The starting design is a 92-residue minibinder that lays three helices against its target, a HIRAN domain-containing protein from Alphaproteobacteria.

Target sequence: MAGDKRFAKDRHRPDGKWVQATTMQNVVSVQHRKPEAQAFADAARKAEKKGLQYGVQLEHQPNNPHDPNAIAVYGISEKKGLFSKSVAEWHIGYLESELAAELVSDLISKNIQIAAELHSIYESDSGFLDFNIIVLAPPGHSESARRKSKQ

Starting binder sequence: MSESERERYEEFRREMRRESRDEARDENGERARESENSPYTRLAYILQRLLPALRQARRAAAREPRPEYEELIAFLVEQILEVLAEMAALSQ

Here is the predicted structure of the unmutated complex.
């Protein structure tokens, strides 16, 4: 049996408010963070069923001792209790290192805000877990616009 | 994960990546003139500030529990939930 899948193309995104800074990207190092990644996947499924918000958020880690370009990916989910909502987060992985370096050079170092849209969560029957995201940027900073400006 | 399962997943990813490239080219090439000051862009910017603040407050509370950290966490959660609700309304 195939695992559960979500397609970002079925989500409404306000027209023209954000542009894609990248195509779909795999979140790396998920297997090294499996308990947190699994917890986010479980929370996202519950939020989907309950009509609650969930997604991903990016954190640049300039003080990361292994890579000053490191961009951490956090899973974020609303949770509903008996009397109130809450917000939970999990560090589920990183952006691939060459992509992270590009985004720091092109955007973050120039104080241009980035965001991310959760594209899909894949979970196999054997327990394999994967997340795919799209990095977003303000208008004028799309992948193709940056490529043209570099020749 | 079995070999046939991996092959199906890899084909799915290739198809989705191709579709993402096509969507990005169309969206950015013809329609990239949206204002950076749009309400949705502003709310997303505020959310990018609030989530790291919540993360830091929760880490501080875990190291040393104090009522003021708990009050800050509650305030940040309330603000984040409000931003998420406004973003969801704009997506309608």
């Amino acid at each position: 049996m195939a695992g559960d899948k979500r397609f970002a193309k079925d989500r409404h995104r306000p027209d023209g408010k954000w542009v894609q800074a990248t195509t779909m990207q795999n979140v790396v190092s998920v297997q090294h963070r499996k308990p947190e990644a699994q917890a986010f996947a479980d929370a996202a499924r519950k939020a989907e069923k309950k009509g609650l918000q969930y997604g991903v958020q990016l954190e640049h880690q300039p003080n990361n001792p292994h890579d000053p370009n490191a961009i951490a990916v956090y899973g974020i989910s609303e949770k509903k209790g008996l009397f109130s909502k809450s917000v939970a987060e999990w560090h589920i992985g990183y952006l691939e290192s060459e992509l992270a370096a590009e985004l720091v050079s092109d955007l973050i170092s120039k104080n241009i805000q980035i965001a991310a849209e959760l594209h899909s969560i894949y979970e196999s029957d054997s327990g394999f877990l994967d997340f795919n995201i799209i990095v977003l940027a303000p208008p004028g900073h799309s992948e193709s616009a940056r490529r043209k400006s570099k020749q | 994960m079995s070999e046939s399962e991996r092959e199906r997943y890899e084909e799915f990813r290739r198809e989705m990546r191709r579709e993402s490239r096509d969507e990005a080219r169309d969206e950015n090439g013809e329609r990239a003139r949206e204002s950076e000051n749009s309400p949705y862009t502003r709310l997303a910017y505020i959310l990018q500030r609030l989530l790291p603040a919540l993360r830091q407050a929760r880490r501080a509370a875990a190291r040393e529990p104090r009522p003021e950290y708990e009050e800050l966490i509650a305030f940040l959660v309330e603000q984040i939930l409000e931003v998420l609700a406004e973003m969801a309304a704009l997506s309608q």

Helix 1 runs along target M24, H119, Y122, F128 and D130. Helix 2 reaches from the loop around target W18 to the strands carrying Q57, E59, Y74 and E89. Helix 3 rests beside it, against target Q53, E78 and V87.

All structures and binding outcomes here come from computed models of the complex and are not measurements. Each mutant is built on the current lead, the best design so far, and compared with it.

## Mutant 1: position 40

The edit is Y to L at position 40, in helix 2, where tyrosine lies against target P14 and W18. The thing to know about this edit is that it weakens the predicted interaction. Leucine touches target D15 instead, suggesting that the aromatic ring covers this loop better. The starting design remains the lead.

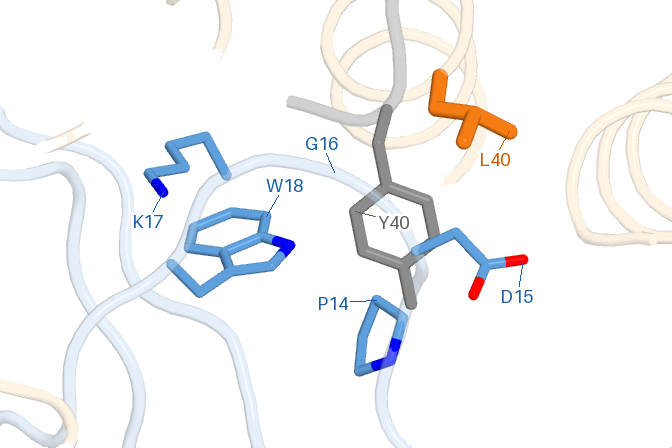
Y to L at position 40, with the old side chain gray, the new one orange and target P14 through W18 blue. Each close-up shows one of several predicted models, with close polar atoms joined by dashes; only those that persist from model to model count as bonds in the text.

## Mutant 2: positions 23 and 40

E to R at position 23, in helix 1, accompanies Y to R at position 40. The glutamate pairs with target K9, and the tyrosine touches target P14 and W18. Swapped into the current lead, these edits leave predicted binding about the same, and neither is kept. The binder shifts, forming salt bridges from R23 to target E117 and from R40 to target D15. Lost ring contacts and repulsion from target R13 may offset these gains.

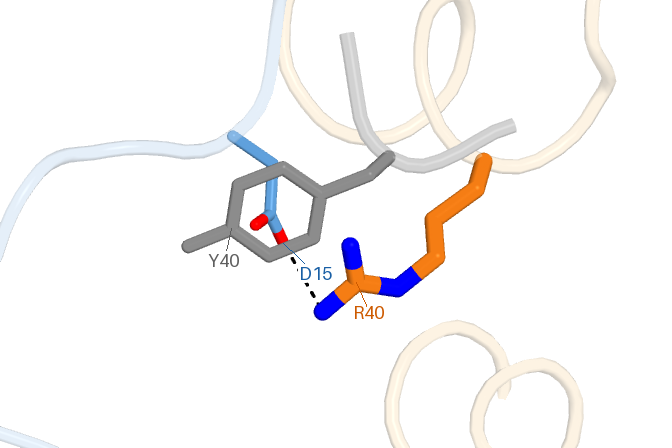
Y to R at position 40 beside target D15, with the old binder laid onto the new pose.

## Mutant 3: positions 20 and 84

The edits are S to A at position 20 and L to W at position 84. The helix 1 serine touches target T23 and hydrogen-bonds to the M24 backbone; the helix 3 leucine meets target Q53 and E78. This mutant's predicted affinity rises above the current lead's, and both edits carry forward.

In a shifted pose, alanine keeps contact with target M24, while tryptophan adds target I76, S77 and V87. Its broad ring plausibly covers more of the strands, though the two edits' effects cannot be separated.

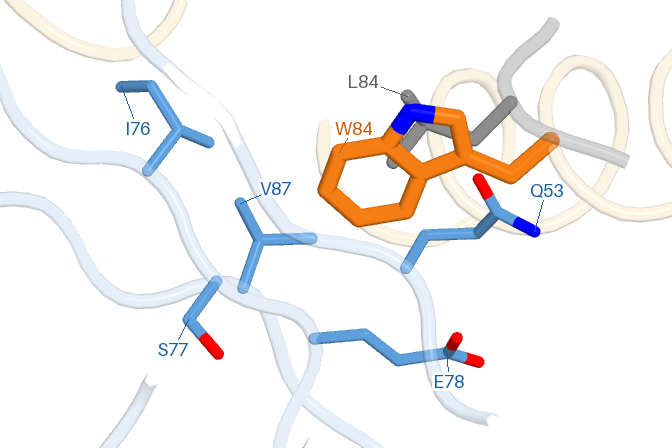
L to W at position 84, with target Q53, I76, S77, E78 and V87.

## Mutant 4: positions 8 and 55

R to F at position 8 comes with R to H at position 55. Binder R8, in helix 1, pairs with target D4. Binder R55, in helix 2, forms salt bridges with target E59 and E89, hydrogen-bonds to Q57 and leans on Y74. The point to remember is that this pair weakens the modelled interaction, so the lead stands.

Phenylalanine touches target M1, A2 and Y122, and histidine hydrogen-bonds to both glutamates. These contacts probably cannot replace the lost charge pairs.

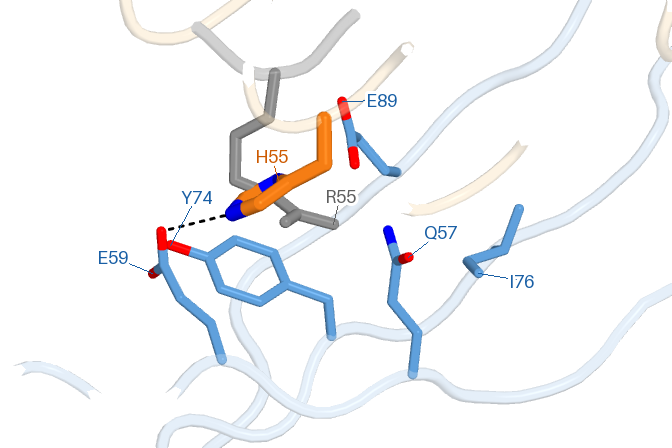
R to H at position 55, with target Q57, E59, Y74 and E89.

## Mutant 5: positions 26 and 59

Here we have D to Y at position 26 and R to A at position 59. The helix 1 aspartate only grazes target V19, S142 and S144, while the helix 2 arginine pairs with target E59 and hydrogen-bonds to Y74. Placed in the current lead, the edits impair predicted binding and are dropped. Tyrosine merely brushes target D15, and alanine finds no lasting partner. Losing the arginine's polar contacts is a likely cost.

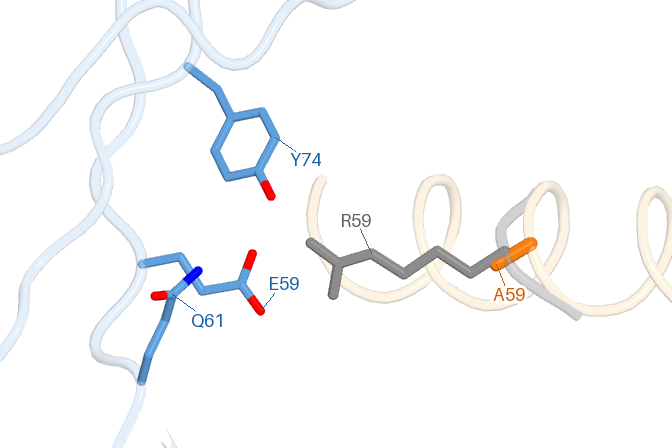
R to A at position 59, with target E59, Q61 and Y74.

## Mutant 6: positions 40 and 84

Y to R at position 40 joins W to R at position 84. The tyrosine now touches target P14 and D15, and the tryptophan spans target Q53, I76, S77, E78 and V87. Computed affinity sinks below that of the current lead, which stays. The arginines form salt bridges with target D15 and E78 respectively, but give up P14, I76, S77 and V87. Charge pairing seems a poor exchange for that packing.

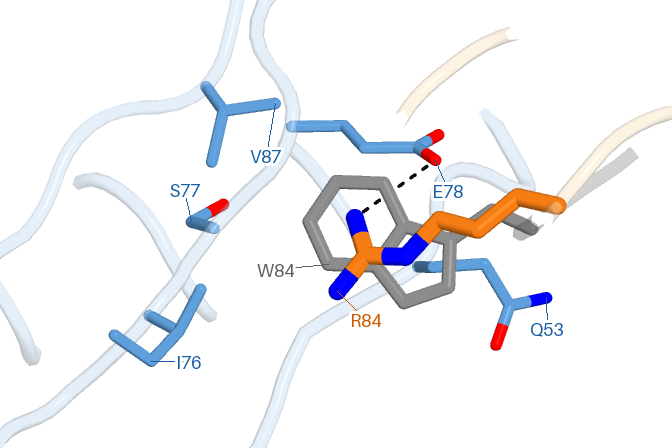
W to R at position 84, with target Q53, I76, E78 and V87.

## Mutant 7: position 55

R to Y at position 55 replaces the arginine that engages target Q57, E59, Y74 and E89. The thing to know is that this edit greatly weakens the predicted interaction, and it is discarded. Tyrosine lies against both glutamates and hydrogen-bonds to target Y74, but the salt bridges and the bond to Q57 disappear. This single edit suggests that the acidic patch needs positive charge as well as bulk.

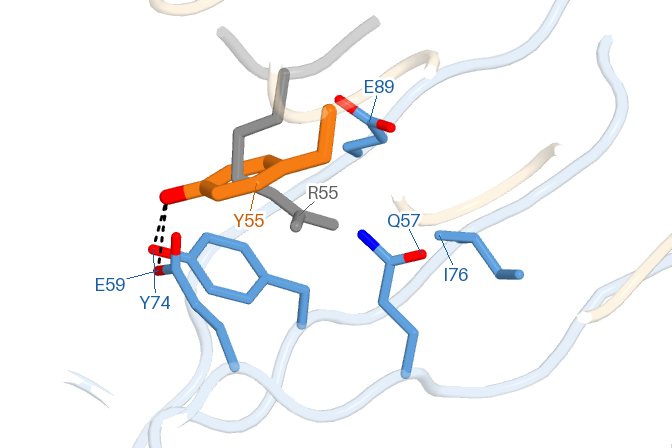
R to Y at position 55, with target Q57, E59, Y74 and E89.

## Mutant 8: positions 55 and 81

R to L at position 55 changes the same arginine, while L to Y at position 81 changes a helix 3 leucine touching target E78, K85 and V87. Swapped into the current lead, the pair severely impairs modelled binding and is not kept. Binder L55 retains packing without polar bonds, and Y81 loses target V87. The lost charge could explain much of this, as in mutant 7.

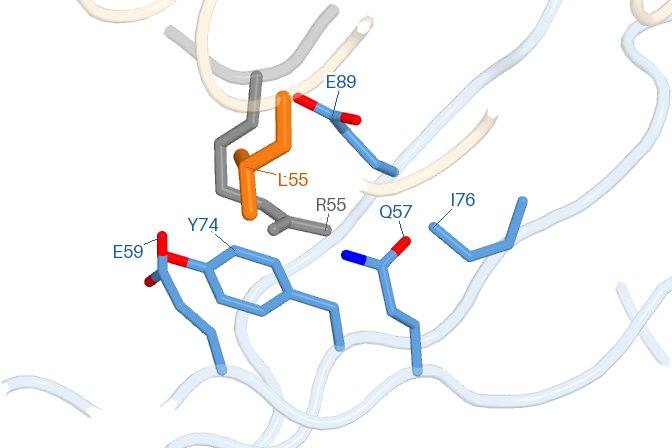
R to L at position 55, with target Q57, E59, Y74 and E89.

## Mutant 9: positions 23 and 51

The edits are E to R at position 23 and L to W at position 51. The glutamate now pairs with target R11, and the helix 2 leucine sits on target Q57 and I76. Predicted affinity climbs, making this mutant the current lead.

Arginine pairs with target E117, despite the like charge of R13 nearby. Tryptophan keeps the leucine's partners and extends to target V87 and E89. Either the new salt bridge or the wider coverage could contribute.

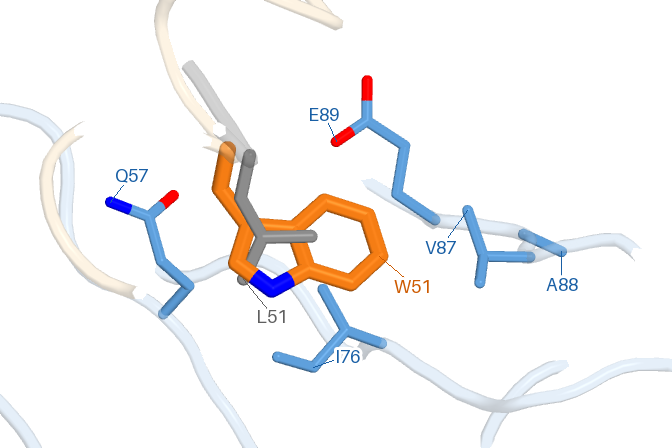
L to W at position 51, with target Q57, I76, V87 and E89.

## Mutant 10: position 1

M to W at position 1 changes the binder's terminal residue, which rests on target F128. What matters here is that the predicted interaction is essentially unchanged, so methionine stays. Tryptophan touches the same partner, and its extra surface apparently goes unused.

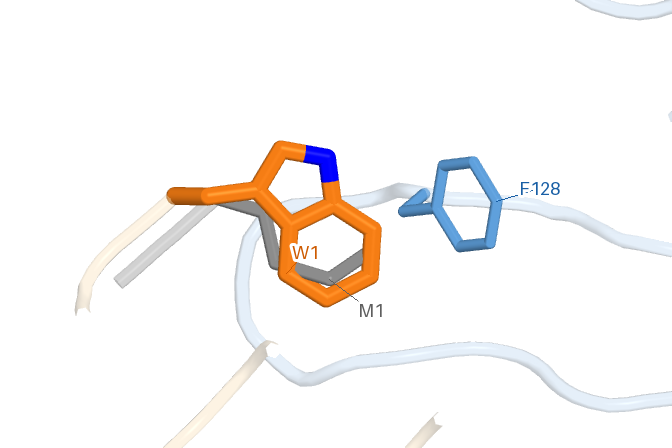
M to W at position 1, beside target F128.

## Mutant 11: positions 28 and 51

N to D at position 28 accompanies W to L at position 51. The helix 1 asparagine skims target S142, and the tryptophan covers target Q57, I76, V87 and E89. Introduced into the current lead, the edits reduce predicted binding and are dropped. Aspartate hydrogen-bonds to target S142 and S144, but leucine reaches only Q57 and I76. The smaller footprint probably outweighs the new bonds.

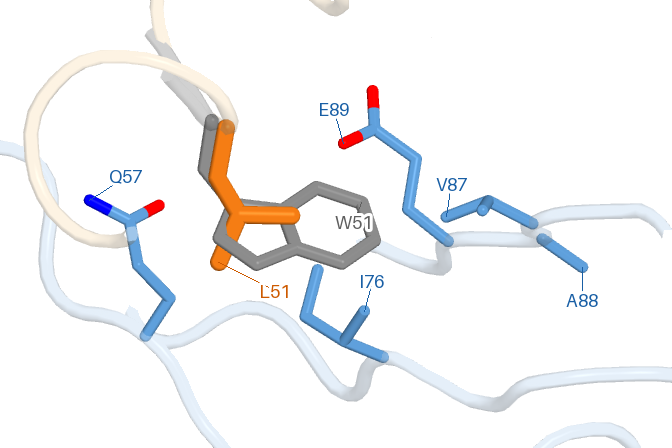
W to L at position 51, with target Q57, I76, V87 and E89.

## Mutant 12: positions 55 and 84

R to N at position 55 is paired with W to Y at position 84. The arginine bridges target E59 and E89, and the tryptophan lies over target Q53, I76, S77 and E78. Expected affinity falls far below that of the current lead, which stands. The binder's placement is too uncertain to describe new contacts. Losing the arginine is a plausible cause, and the tyrosine cannot be judged separately.

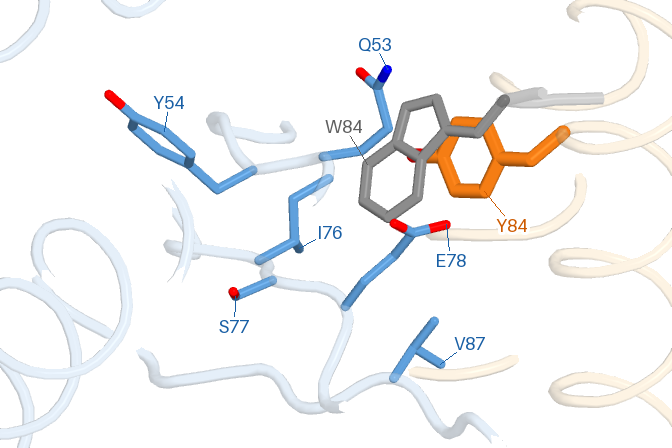
W to Y at position 84, with target Q53, I76, S77 and E78.

## Mutant 13: positions 51 and 84

W to L at position 51 and W to R at position 84 replace the two rings that meet target I76 and the surrounding strands. The thing to know about this pair is that it sharply weakens the computed interaction, so both tryptophans stay. Leucine touches only target Q57, while arginine touches Q53 and pairs with E78. Neither covers target I76, suggesting that this hydrophobic surface matters.

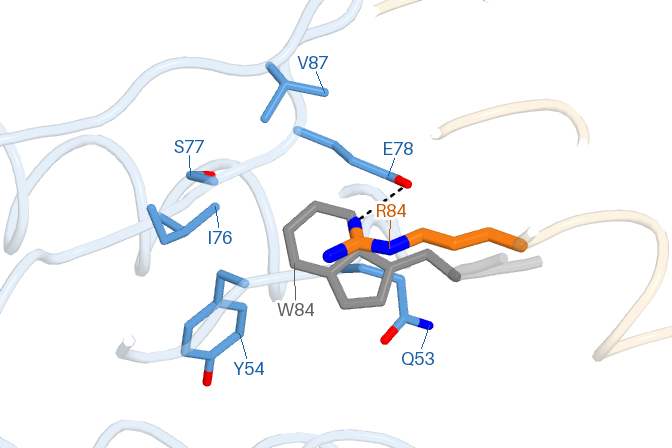
W to R at position 84, with target Q53, Y54, I76 and E78.

## Mutant 14: position 8

R to Q at position 8 replaces an arginine that now pairs with target D4 and D125. Swapped into the current lead, the edit impairs predicted binding and is set aside. Glutamine makes only glancing contact with target K5 and Y122. Shorter and neutral, it cannot form those salt bridges, which likely explains the loss.

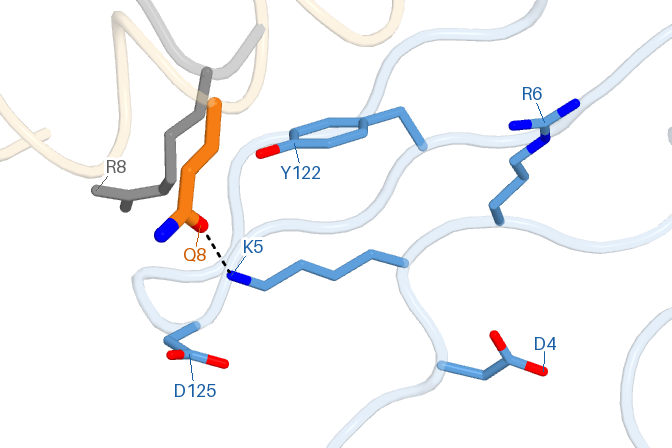
R to Q at position 8, with target D4, K5, Y122 and D125.

## Mutant 15: position 17

R to A at position 17 shortens a helix 1 side chain touching target M24. This mutant's predicted affinity rises, and it becomes the current lead. Alanine still touches M24, while binder A20 gains contact with target H119 and binder E27 hydrogen-bonds to the target Q20 backbone. The helix may settle more comfortably, but the contacts at position 17 itself do not explain the gain.

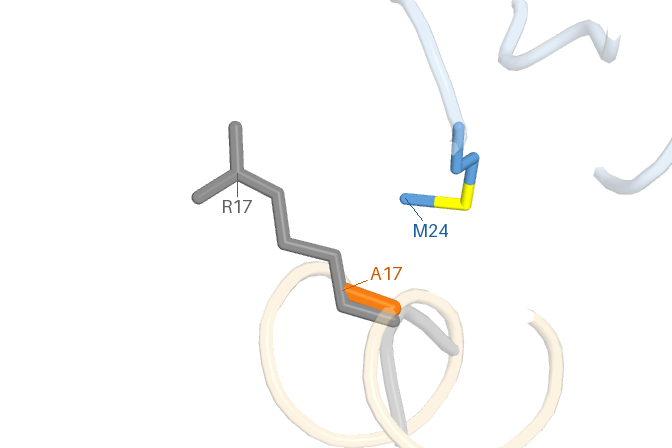
R to A at position 17, beside target M24.

## Mutant 16: positions 17 and 24

A to E at position 17 and A to D at position 24 replace helix 1 alanines touching target M24 and Q20 respectively. The point to note is that the modelled interaction hardly changes, and the alanines stay. Both acids keep the same partners, so these positions appear to tolerate some extra size and negative charge.

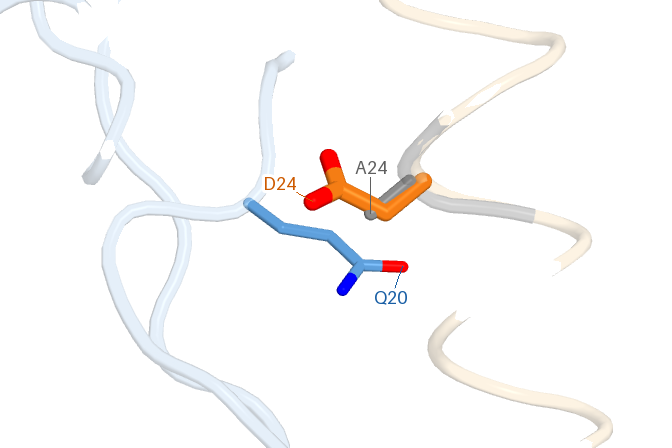
A to D at position 24, beside target Q20.

## Mutant 17: positions 27 and 51

E to R at position 27 comes with W to F at position 51. The helix 1 glutamate pairs with target R13 and bonds to the Q20 backbone; the tryptophan covers target Q57, I76, V87 and E89. Predicted affinity stays about level with the current lead, which is retained.

Arginine lies along target W18, V19 and Q20 and pairs with E117. Phenylalanine keeps all the tryptophan's partners except E89. A smaller ring may suffice, or the arginine may compensate for it.

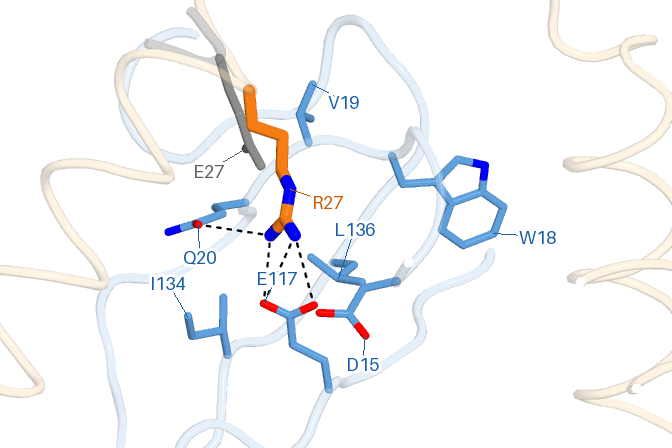
E to R at position 27, with target W18, V19, Q20 and E117.

## Mutant 18: positions 23 and 51

R to E at position 23 changes the partner of target E117, and W to A at position 51 changes the ring over target Q57, I76, V87 and E89. Put into the current lead, the edits greatly impair predicted binding and are dropped. Glutamate pairs with target R6 instead, and alanine touches only Q57. Lost packing probably contributes, though the charge reversal may too.

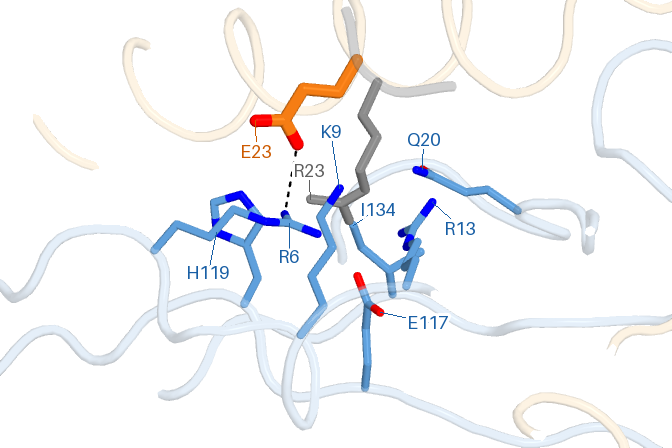
R to E at position 23, with target R6, R13 and E117.

## The overall best design

Mutant 15 ranks best, with a confidently modelled interface and far better predicted binding than the start. It carries R to A at position 17, S to A at position 20, E to R at position 23, L to W at position 51 and L to W at position 84.

Final binder sequence: MSESERERYEEFRREMAREARDRARDENGERARESENSPYTRLAYILQRLWPALRQARRAAAREPRPEYEELIAFLVEQILEVWAEMAALSQ

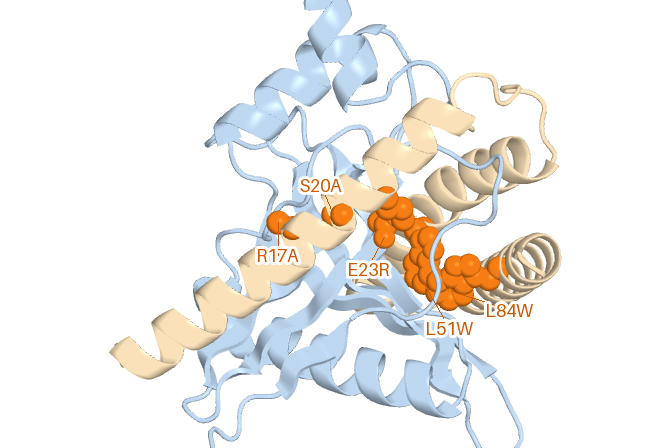
The whole final complex, with the target pale blue, the binder pale orange and side chains that differ from the start as orange spheres.

## What this target wants

The predictions favor arginine opposite the target's acidic patches. The clearest case is binder position 55, facing target E59 and E89: every mutant that replaces it fares worse. Position 8, near target D4, also favors arginine over glutamine. Arginines at position 59, near target E59 and Y74, and position 23, near target E117, have support only from paired edits.

The predictions also favor large aromatic side chains at binder positions 51 and 84, over the target strands around I76 and V87. The best design has tryptophan at both, though this evidence also comes from paired edits and phenylalanine may serve at 51. Binder position 40 favors tyrosine over leucine, and position 17 favors alanine over arginine, while positions 1 and 24 look tolerant.

The changes to avoid, according to these models, are removing the charge at binder position 55 or 8, shrinking position 51 to leucine or alanine, and trading the ring at position 84 for a salt bridge.